The target is superoxide dismutase [Cu-Zn] from Alphaproteobacteria.

Target sequence: MRYLTILPLAMAGMLGACATSGAGGGAEPPAPAATTASVALAGPDGASLGSATLTQLDGGVRVAVEGQGLPPGAHGLHLHMVGLCEGPGFVSAGTHWNPTHMVHGKDAQGGPHWGDLPNLIVGTDGAGRVEATIPGARLTGGDNPLIDADGAALVVHASPDDYRTDPTGNSGGRIACGVVVPN

Starting minibinder: QRRRRYFEWDELTPEEKELFKEFLRELERRGEAFFDTPEDYDEIIERFERYANGKGLKFRWNWV

The two are predicted to dock like this:
């Protein structure tokens, strides 16, 4: 895991610039803000099942997910509040990321969770893609960043999210997980 | 009237958060964790409440 993790020797040229050590230079600077993050999705046996890219936008966070080697059909897809993917159940990722204290589901009164994403639709070739933007979200910084001291994980579920039933949309077990890693 | 316990992650203290992470890991090791239905969440929350109180932490869930 790599919060500010690349502790490269200063002689790696670009690192001085990447430290964003600004003009001030007095106090220890906070960790650099991330503008992108990556996810490597894996199954309980460690098989690679896809990836995702998260991008900080002015008005929110864009999440682009690519699945592979997954069962055909619709799969619930959520950001979870803990950056741990310990198998086989991926329970360590905790519950959906929900800093705004909403109920589950875009079709529910009082929803959605910020972590509630559209279903990943997987074709007969085992592949699928989805992209969504979480309005108002931040990768880092602000009051409720996705990547805080607890991290975050992206989880693919066995069944479709019905978009309305708290707390999970009846999405079933967790079949793929990946930690959100700031770039 | 209580409809559902709701987990307020950002209202936990750092100590409570670490305890919850360890509790989840323990459930996974025992094969006892399911996070799918409202009933699963209610059970996990009740078990964690007892777990945390047994460690001397006063813990309280929010209800929706």

All structures and effects on binding here are a model's predictions, and none has been measured.

## Round 1: Position 28

We mutate E to P at position 28. This helix 1 glutamate rests against the target's G87, G89 and V91 and hydrogen bonds to the backbone of the last two.

The variant shows reduced predicted binding, and the starting design remains the running best. No reliable pose emerges, but proline probably distorts the helix, since it lacks a backbone NH.

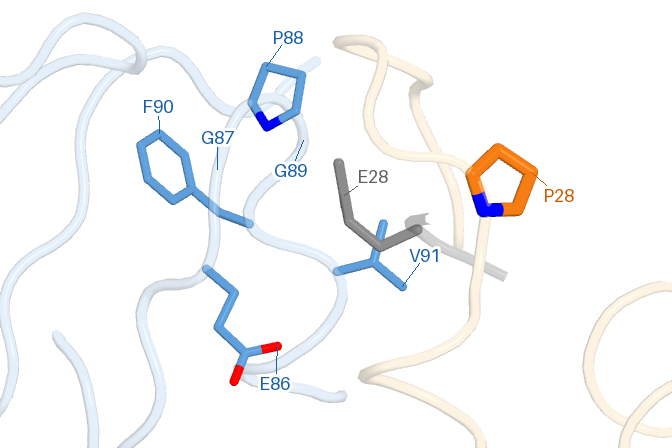
E to P at position 28 near target G87, G89 and V91, with the old side chain gray, the new one orange and target residues blue. Here and below, any dashes link polar atoms that lie close in one sampled model; a bond that most other predictions lack is treated as absent in the text.

## Round 2: Position 4

Next is R to S at position 4, in strand 1, where arginine forms a salt bridge with target D166.

With this mutation, affinity will probably stay put, so the running best stands. Serine makes no lasting contact, which suggests that the bridge contributes little.

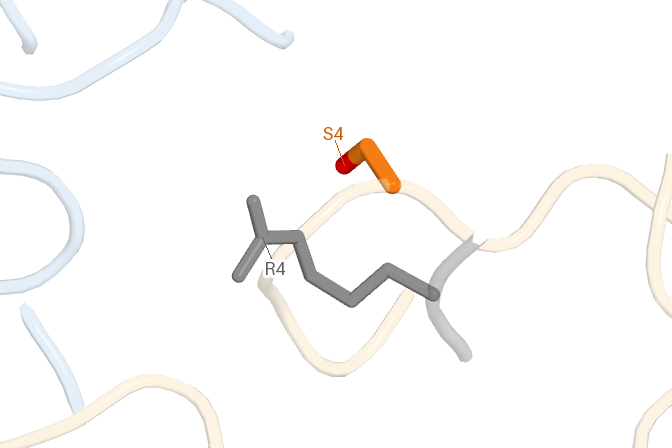
R to S at position 4, with the old binder overlaid on the new pose and no target residue close enough to draw.

## Round 3: Positions 17, 25 and 36

The mutations are K to L at position 17, R to F at 25 and D to E at 36. In helix 1, K17 and R25 form salt bridges with target D150 and E86. Loop residue D36 hydrogen bonds to target T168 and G172.

The combination seems to hurt predicted binding and is dropped. The pose is uncertain. Removing two charge pairs could be responsible, but so could lengthening residue 36.

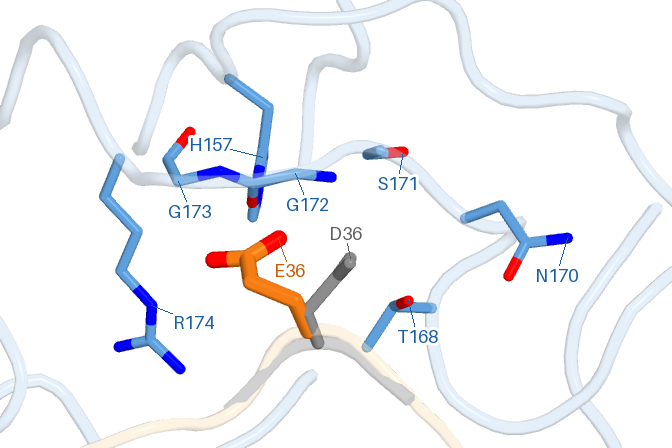
D to E at position 36, overlaid on the earlier pose, near target T168, G172 and R174.

## Round 4: Positions 6, 17 and 20

We change Y to F at position 6, K to M at 17 and F to A at 20. Y6, in strand 1, touches target N98, H101 and M102, hydrogen bonding to N98 and the M102 backbone. K17 pairs with target D150, while F20 in helix 1 grazes M81.

Modelled binding is diminished, and we discard the mutant. It has no dependable pose. A hydroxyl, a charge and a large ring disappear together, so their effects cannot be separated.

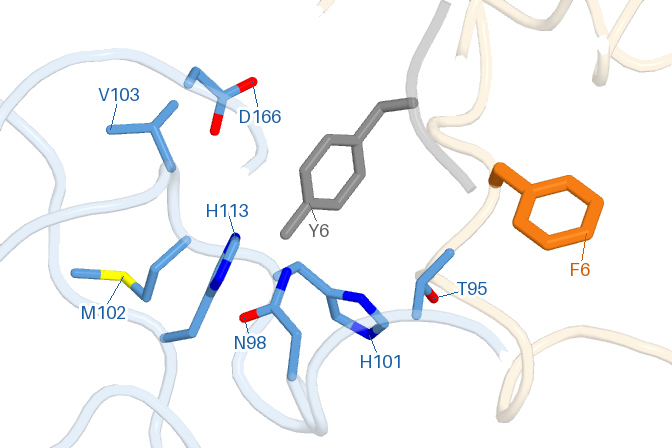
Y to F at position 6, overlaid on the earlier pose, near target N98, H101 and M102.

## Round 5: Positions 9 and 36

Here W to K at position 9 accompanies D to E at 36. The loop tryptophan lies against target M81, V82 and D150 and hydrogen bonds to D150. D36 bonds to target T168 and G172.

This pair appears to weaken predicted binding and is set aside. The model cannot place it confidently, and either the lost ring or the longer acid might be the cause.

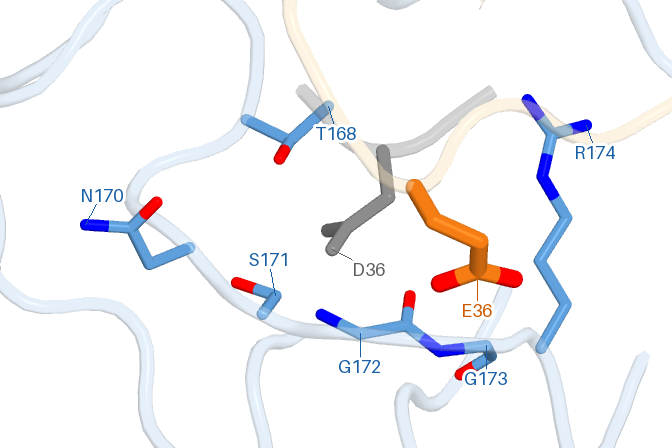
D to E at position 36, near target T168, N170 and G172.

## Round 6: Positions 6, 20 and 41

We try Y to W at position 6, F to M at 20 and Y to L at 41. Y6 contacts target N98, H101 and M102, and F20 brushes M81. Y41, in helix 2, sits against target T95, P167 and T168.

The predicted interaction suffers, leaving the starting design ahead. Three aromatic side chains change shape, and without a trustworthy pose we cannot single one out.

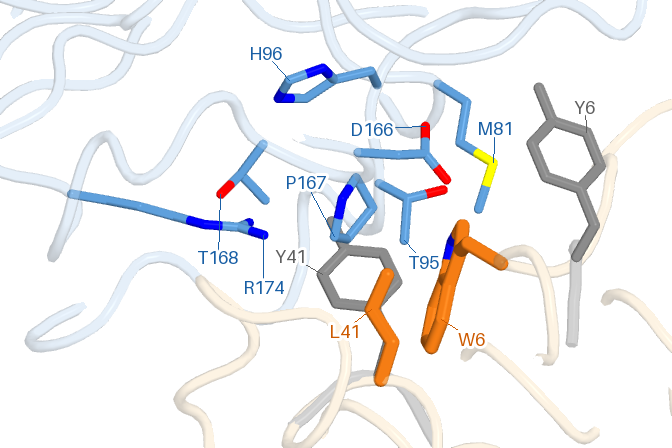
Y to W at position 6 and Y to L at 41, overlaid on the earlier pose, near target T95, D166 and P167.

## Round 7: Position 8

The mutation is E to Y at position 8. This loop glutamate touches target H101 and hydrogen bonds to it.

The variant shows greatly improved predicted binding and becomes the running best. Tyrosine lies against H101, as the binder's D10 and E11 now do, while Y6 loses that contact and its bond to target N98. An aromatic ring plausibly covers the histidine better than a flexible acid does.

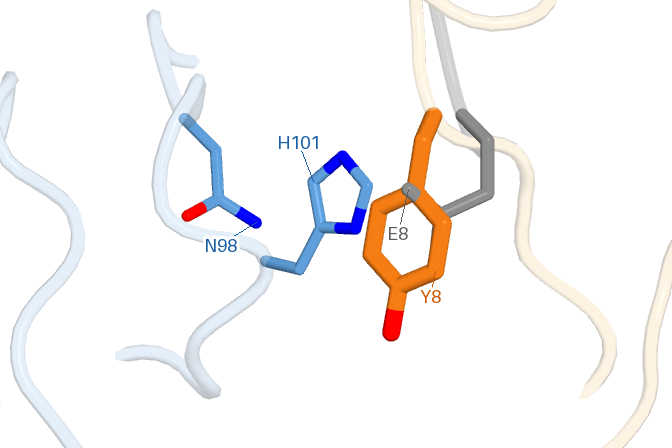
E to Y at position 8, beside target N98 and H101.

## Round 8: Position 41

We make Y to W at position 41, where tyrosine now touches target T95 and P167.

Affinity is expected to stay about the same, so tyrosine remains. Tryptophan touches the same two residues, and its larger ring apparently adds little.

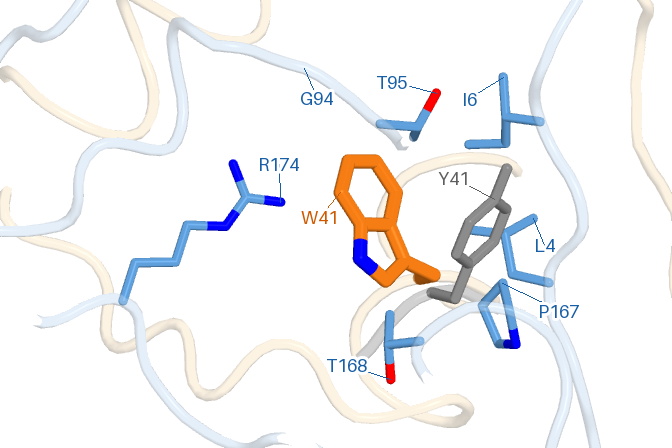
Y to W at position 41, near target T95 and P167.

## Round 9: Position 9

Now W to K at position 9 comes alone, replacing the ring that contacts target M81, V82 and D150.

It seems to hurt predicted binding severely and is not kept. Lysine still touches M81, bonds to its backbone and forms salt bridges with target D148 and D150, but loses V82. The new charge pairs probably cannot replace a broad ring covering nonpolar surface.

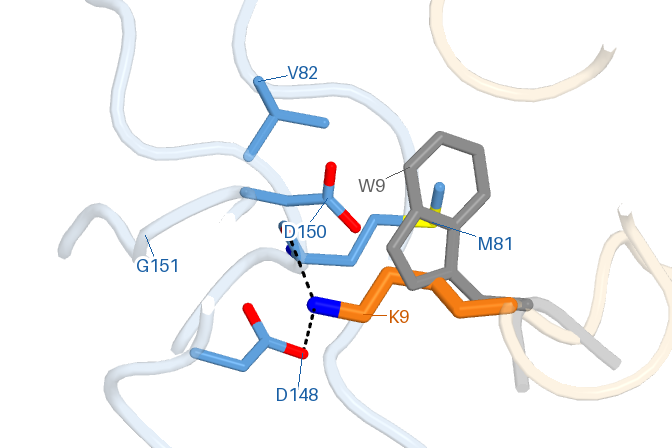
W to K at position 9, near target M81, V82, D148 and D150.

## Round 10: Positions 4 and 24

We combine R to S at position 4 with L to R at 24. R4 now only skims target D166 and P167, while L24 in helix 1 presses against target V91.

Computed binding is sharply diminished, and the running best stands. No reliable pose is found. Since serine 4 was tolerated earlier, the likelier cause is a charged arginine facing a hydrophobic valine.

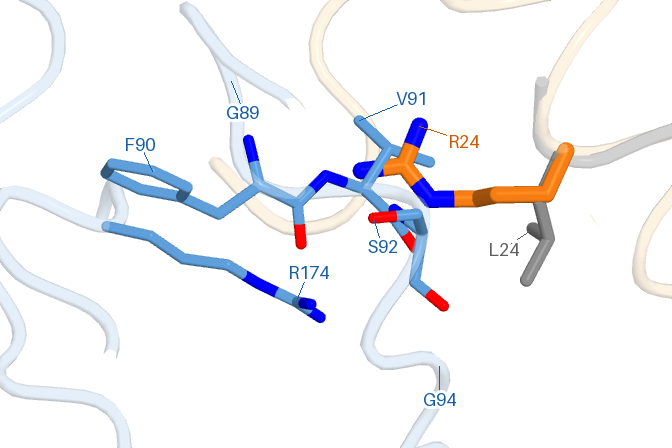
L to R at position 24, overlaid on the earlier pose, near target V91 and S92.

## Round 11: Positions 28 and 38

The mutations are E to Q at position 28 and P to L at 38. E28 lies along the target's G87 to V91 segment, bonding to the backbone of G89, F90 and V91. P38, in helix 2, lightly touches target T165 to T168 and N170.

The pair appears very damaging to predicted binding and is dropped. Glutamine bonds only to the G87 backbone, leucine grazes D166 and P167, and binder Y41 leaves target T95. Either mutation could have unsettled the fit.

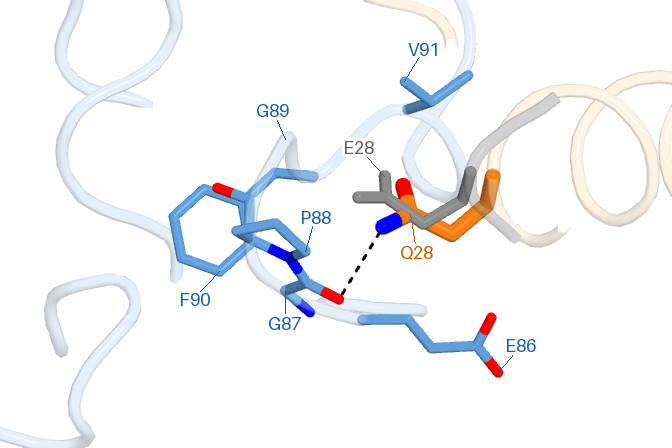
E to Q at position 28, beside target G87, G89, F90 and V91.

## Round 12: Positions 28 and 36

We change E to V at position 28 and D to G at 36. E28 makes the backbone bonds just described. D36 now touches target G172, pairs with R174 and bonds through its own backbone to T168.

The modelled interaction is essentially unaffected, and the running best stays. Valine touches target E86 and S92, and glycine retains the T168 bond. These contacts may compensate, so neither acid appears indispensable.

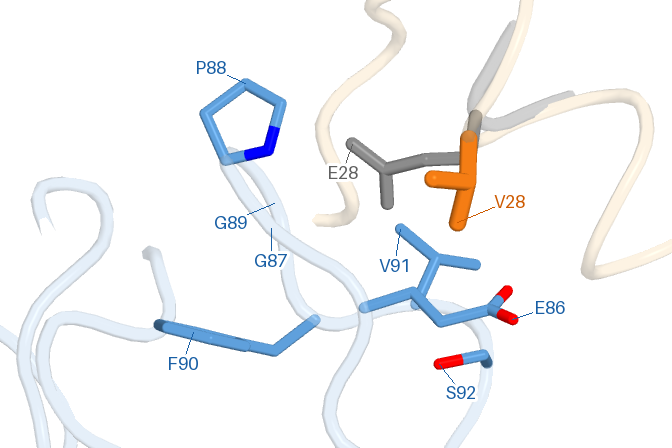
E to V at position 28, near target E86, V91 and S92.

## Round 13: Positions 35 and 64

Next come F to P at position 35 and V to R at 64. Loop residue F35 rests on target V91 and R174. V64, in strand 2, has no stable target contact.

The variant shows improved predicted binding and becomes the running best. Proline grazes target P167 and T168, and arginine grazes H101, V103 and D166. Binder F34 gains target T95, while D36 gains hydrogen bonds to T168 and G172. Proline may reshape the loop, though arginine could also contribute.

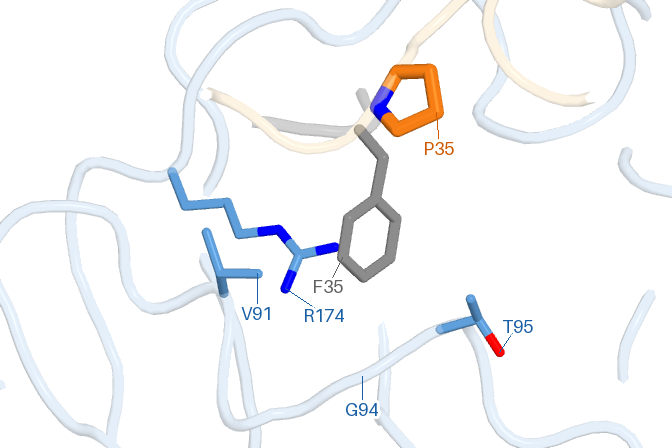
F to P at position 35, near target V91, T95 and R174.

## Round 14: Positions 13, 41 and 59

We make T to S at position 13, Y to W at 41 and F to I at 59. Loop residues T13 and F59 have no lasting target contacts, and Y41 now touches only P167.

With these mutations, affinity will probably increase, and all three carry forward. Tryptophan reaches target T95, while residues 13 and 59 still make no steady contact. Binder F34 gains target V91, and D36 gains N170. Tryptophan alone made little difference earlier, so the benefit may depend on the altered neighbouring loop or on the other two mutations.

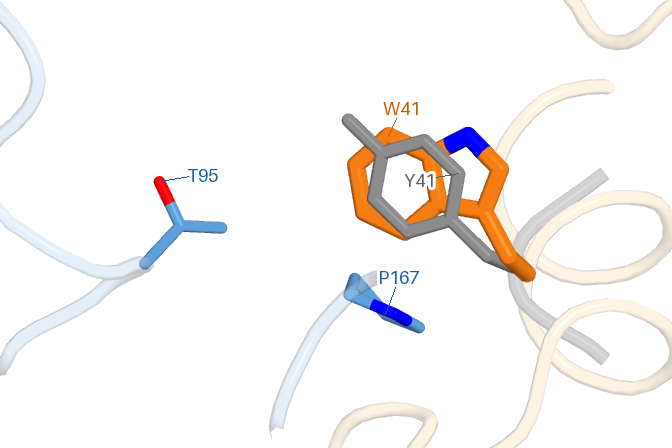
Y to W at position 41, beside target T95 and P167.

## Round 15: Position 44

The mutation is I to F at position 44, a helix 2 residue with no steady target contact.

It seems to help predicted binding, giving a new running best. Phenylalanine makes no steady contact either, although binder W41 gains target P167 and E28 stops resting against V91. Better packing within the binder is possible, but the contacts do not settle the reason.

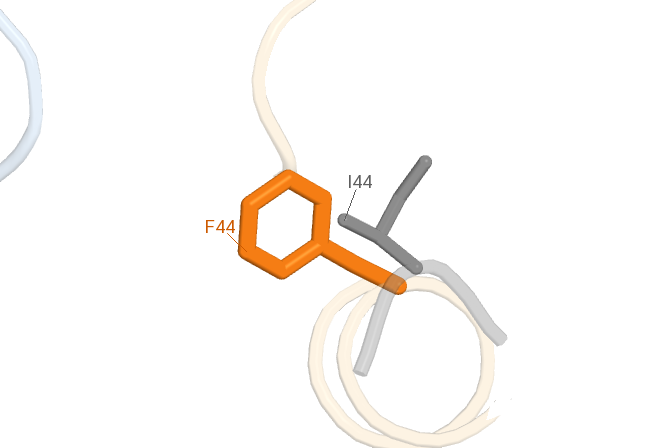
I to F at position 44, with no target residue close enough to draw.

## Round 16: Positions 3, 10 and 53

We change R to K at position 3, D to N at 10 and N to R at 53. Loop residue D10 touches and hydrogen bonds to target H101. R3, in a loop, and N53, in helix 2, make no lasting contact.

Predicted binding is preserved without clear gain, so none is kept. Asparagine bonds to target H101, N144 and the P99 backbone, while the other two still lack contacts. Position 10 apparently does not need a charge.

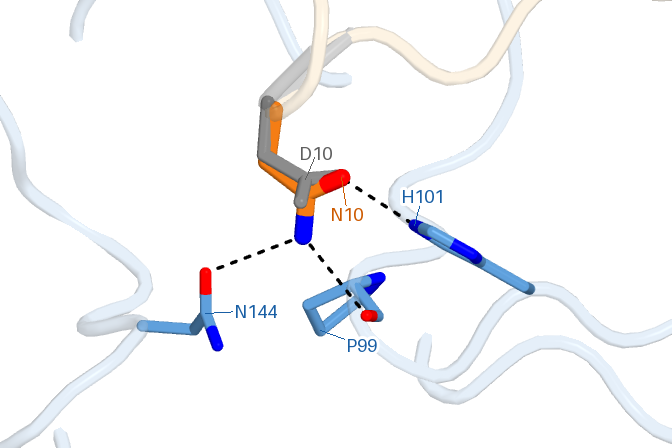
D to N at position 10, near target P99, H101 and N144.

## What the target wants

The overall best is the round 15 design, predicted to bind far better than the start. It carries Y8, S13, P35, W41, F44, I59 and R64.

Final sequence: QRRRRYFYWDELSPEEKELFKEFLRELERRGEAFPDTPEDWDEFIERFERYANGKGLKIRWNWR

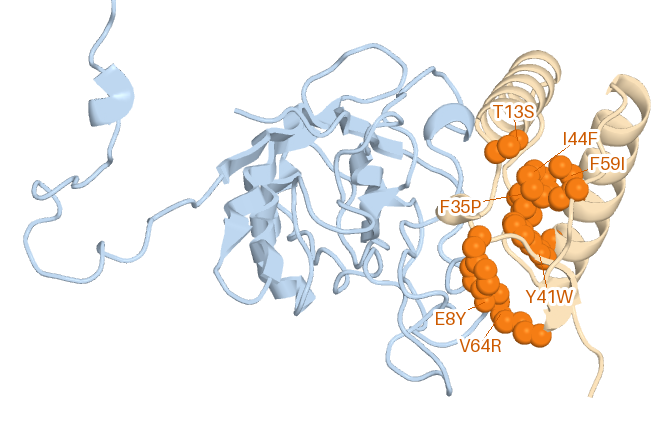
The final complex, with the target pale blue, the binder pale orange and side chains that differ from the start as orange spheres.

The predictions most clearly favor aromatic rings at binder positions 8 and 9: tyrosine against target H101, and tryptophan over M81 and V82. They also favor phenylalanine at 44, which seems to act indirectly. Hydrophobic L24, L27 and F34 cover target V91, and an aromatic at 41 meets T95 and P167.

Polar contacts complete the modelled interface, though their individual value is less certain. Binder K17 and K21 pair with target D150, R25 with E86, and R64 with D166. E28 and D36 hydrogen bond to target loops, yet tolerate joint replacement by valine and glycine.

The predictions argue against lysine at 9, proline at 28 and probably arginine at 24. Glutamine at 28 with leucine at 38, glutamate at 36 and the loss of K17 also call for caution, although each fared poorly only in combination.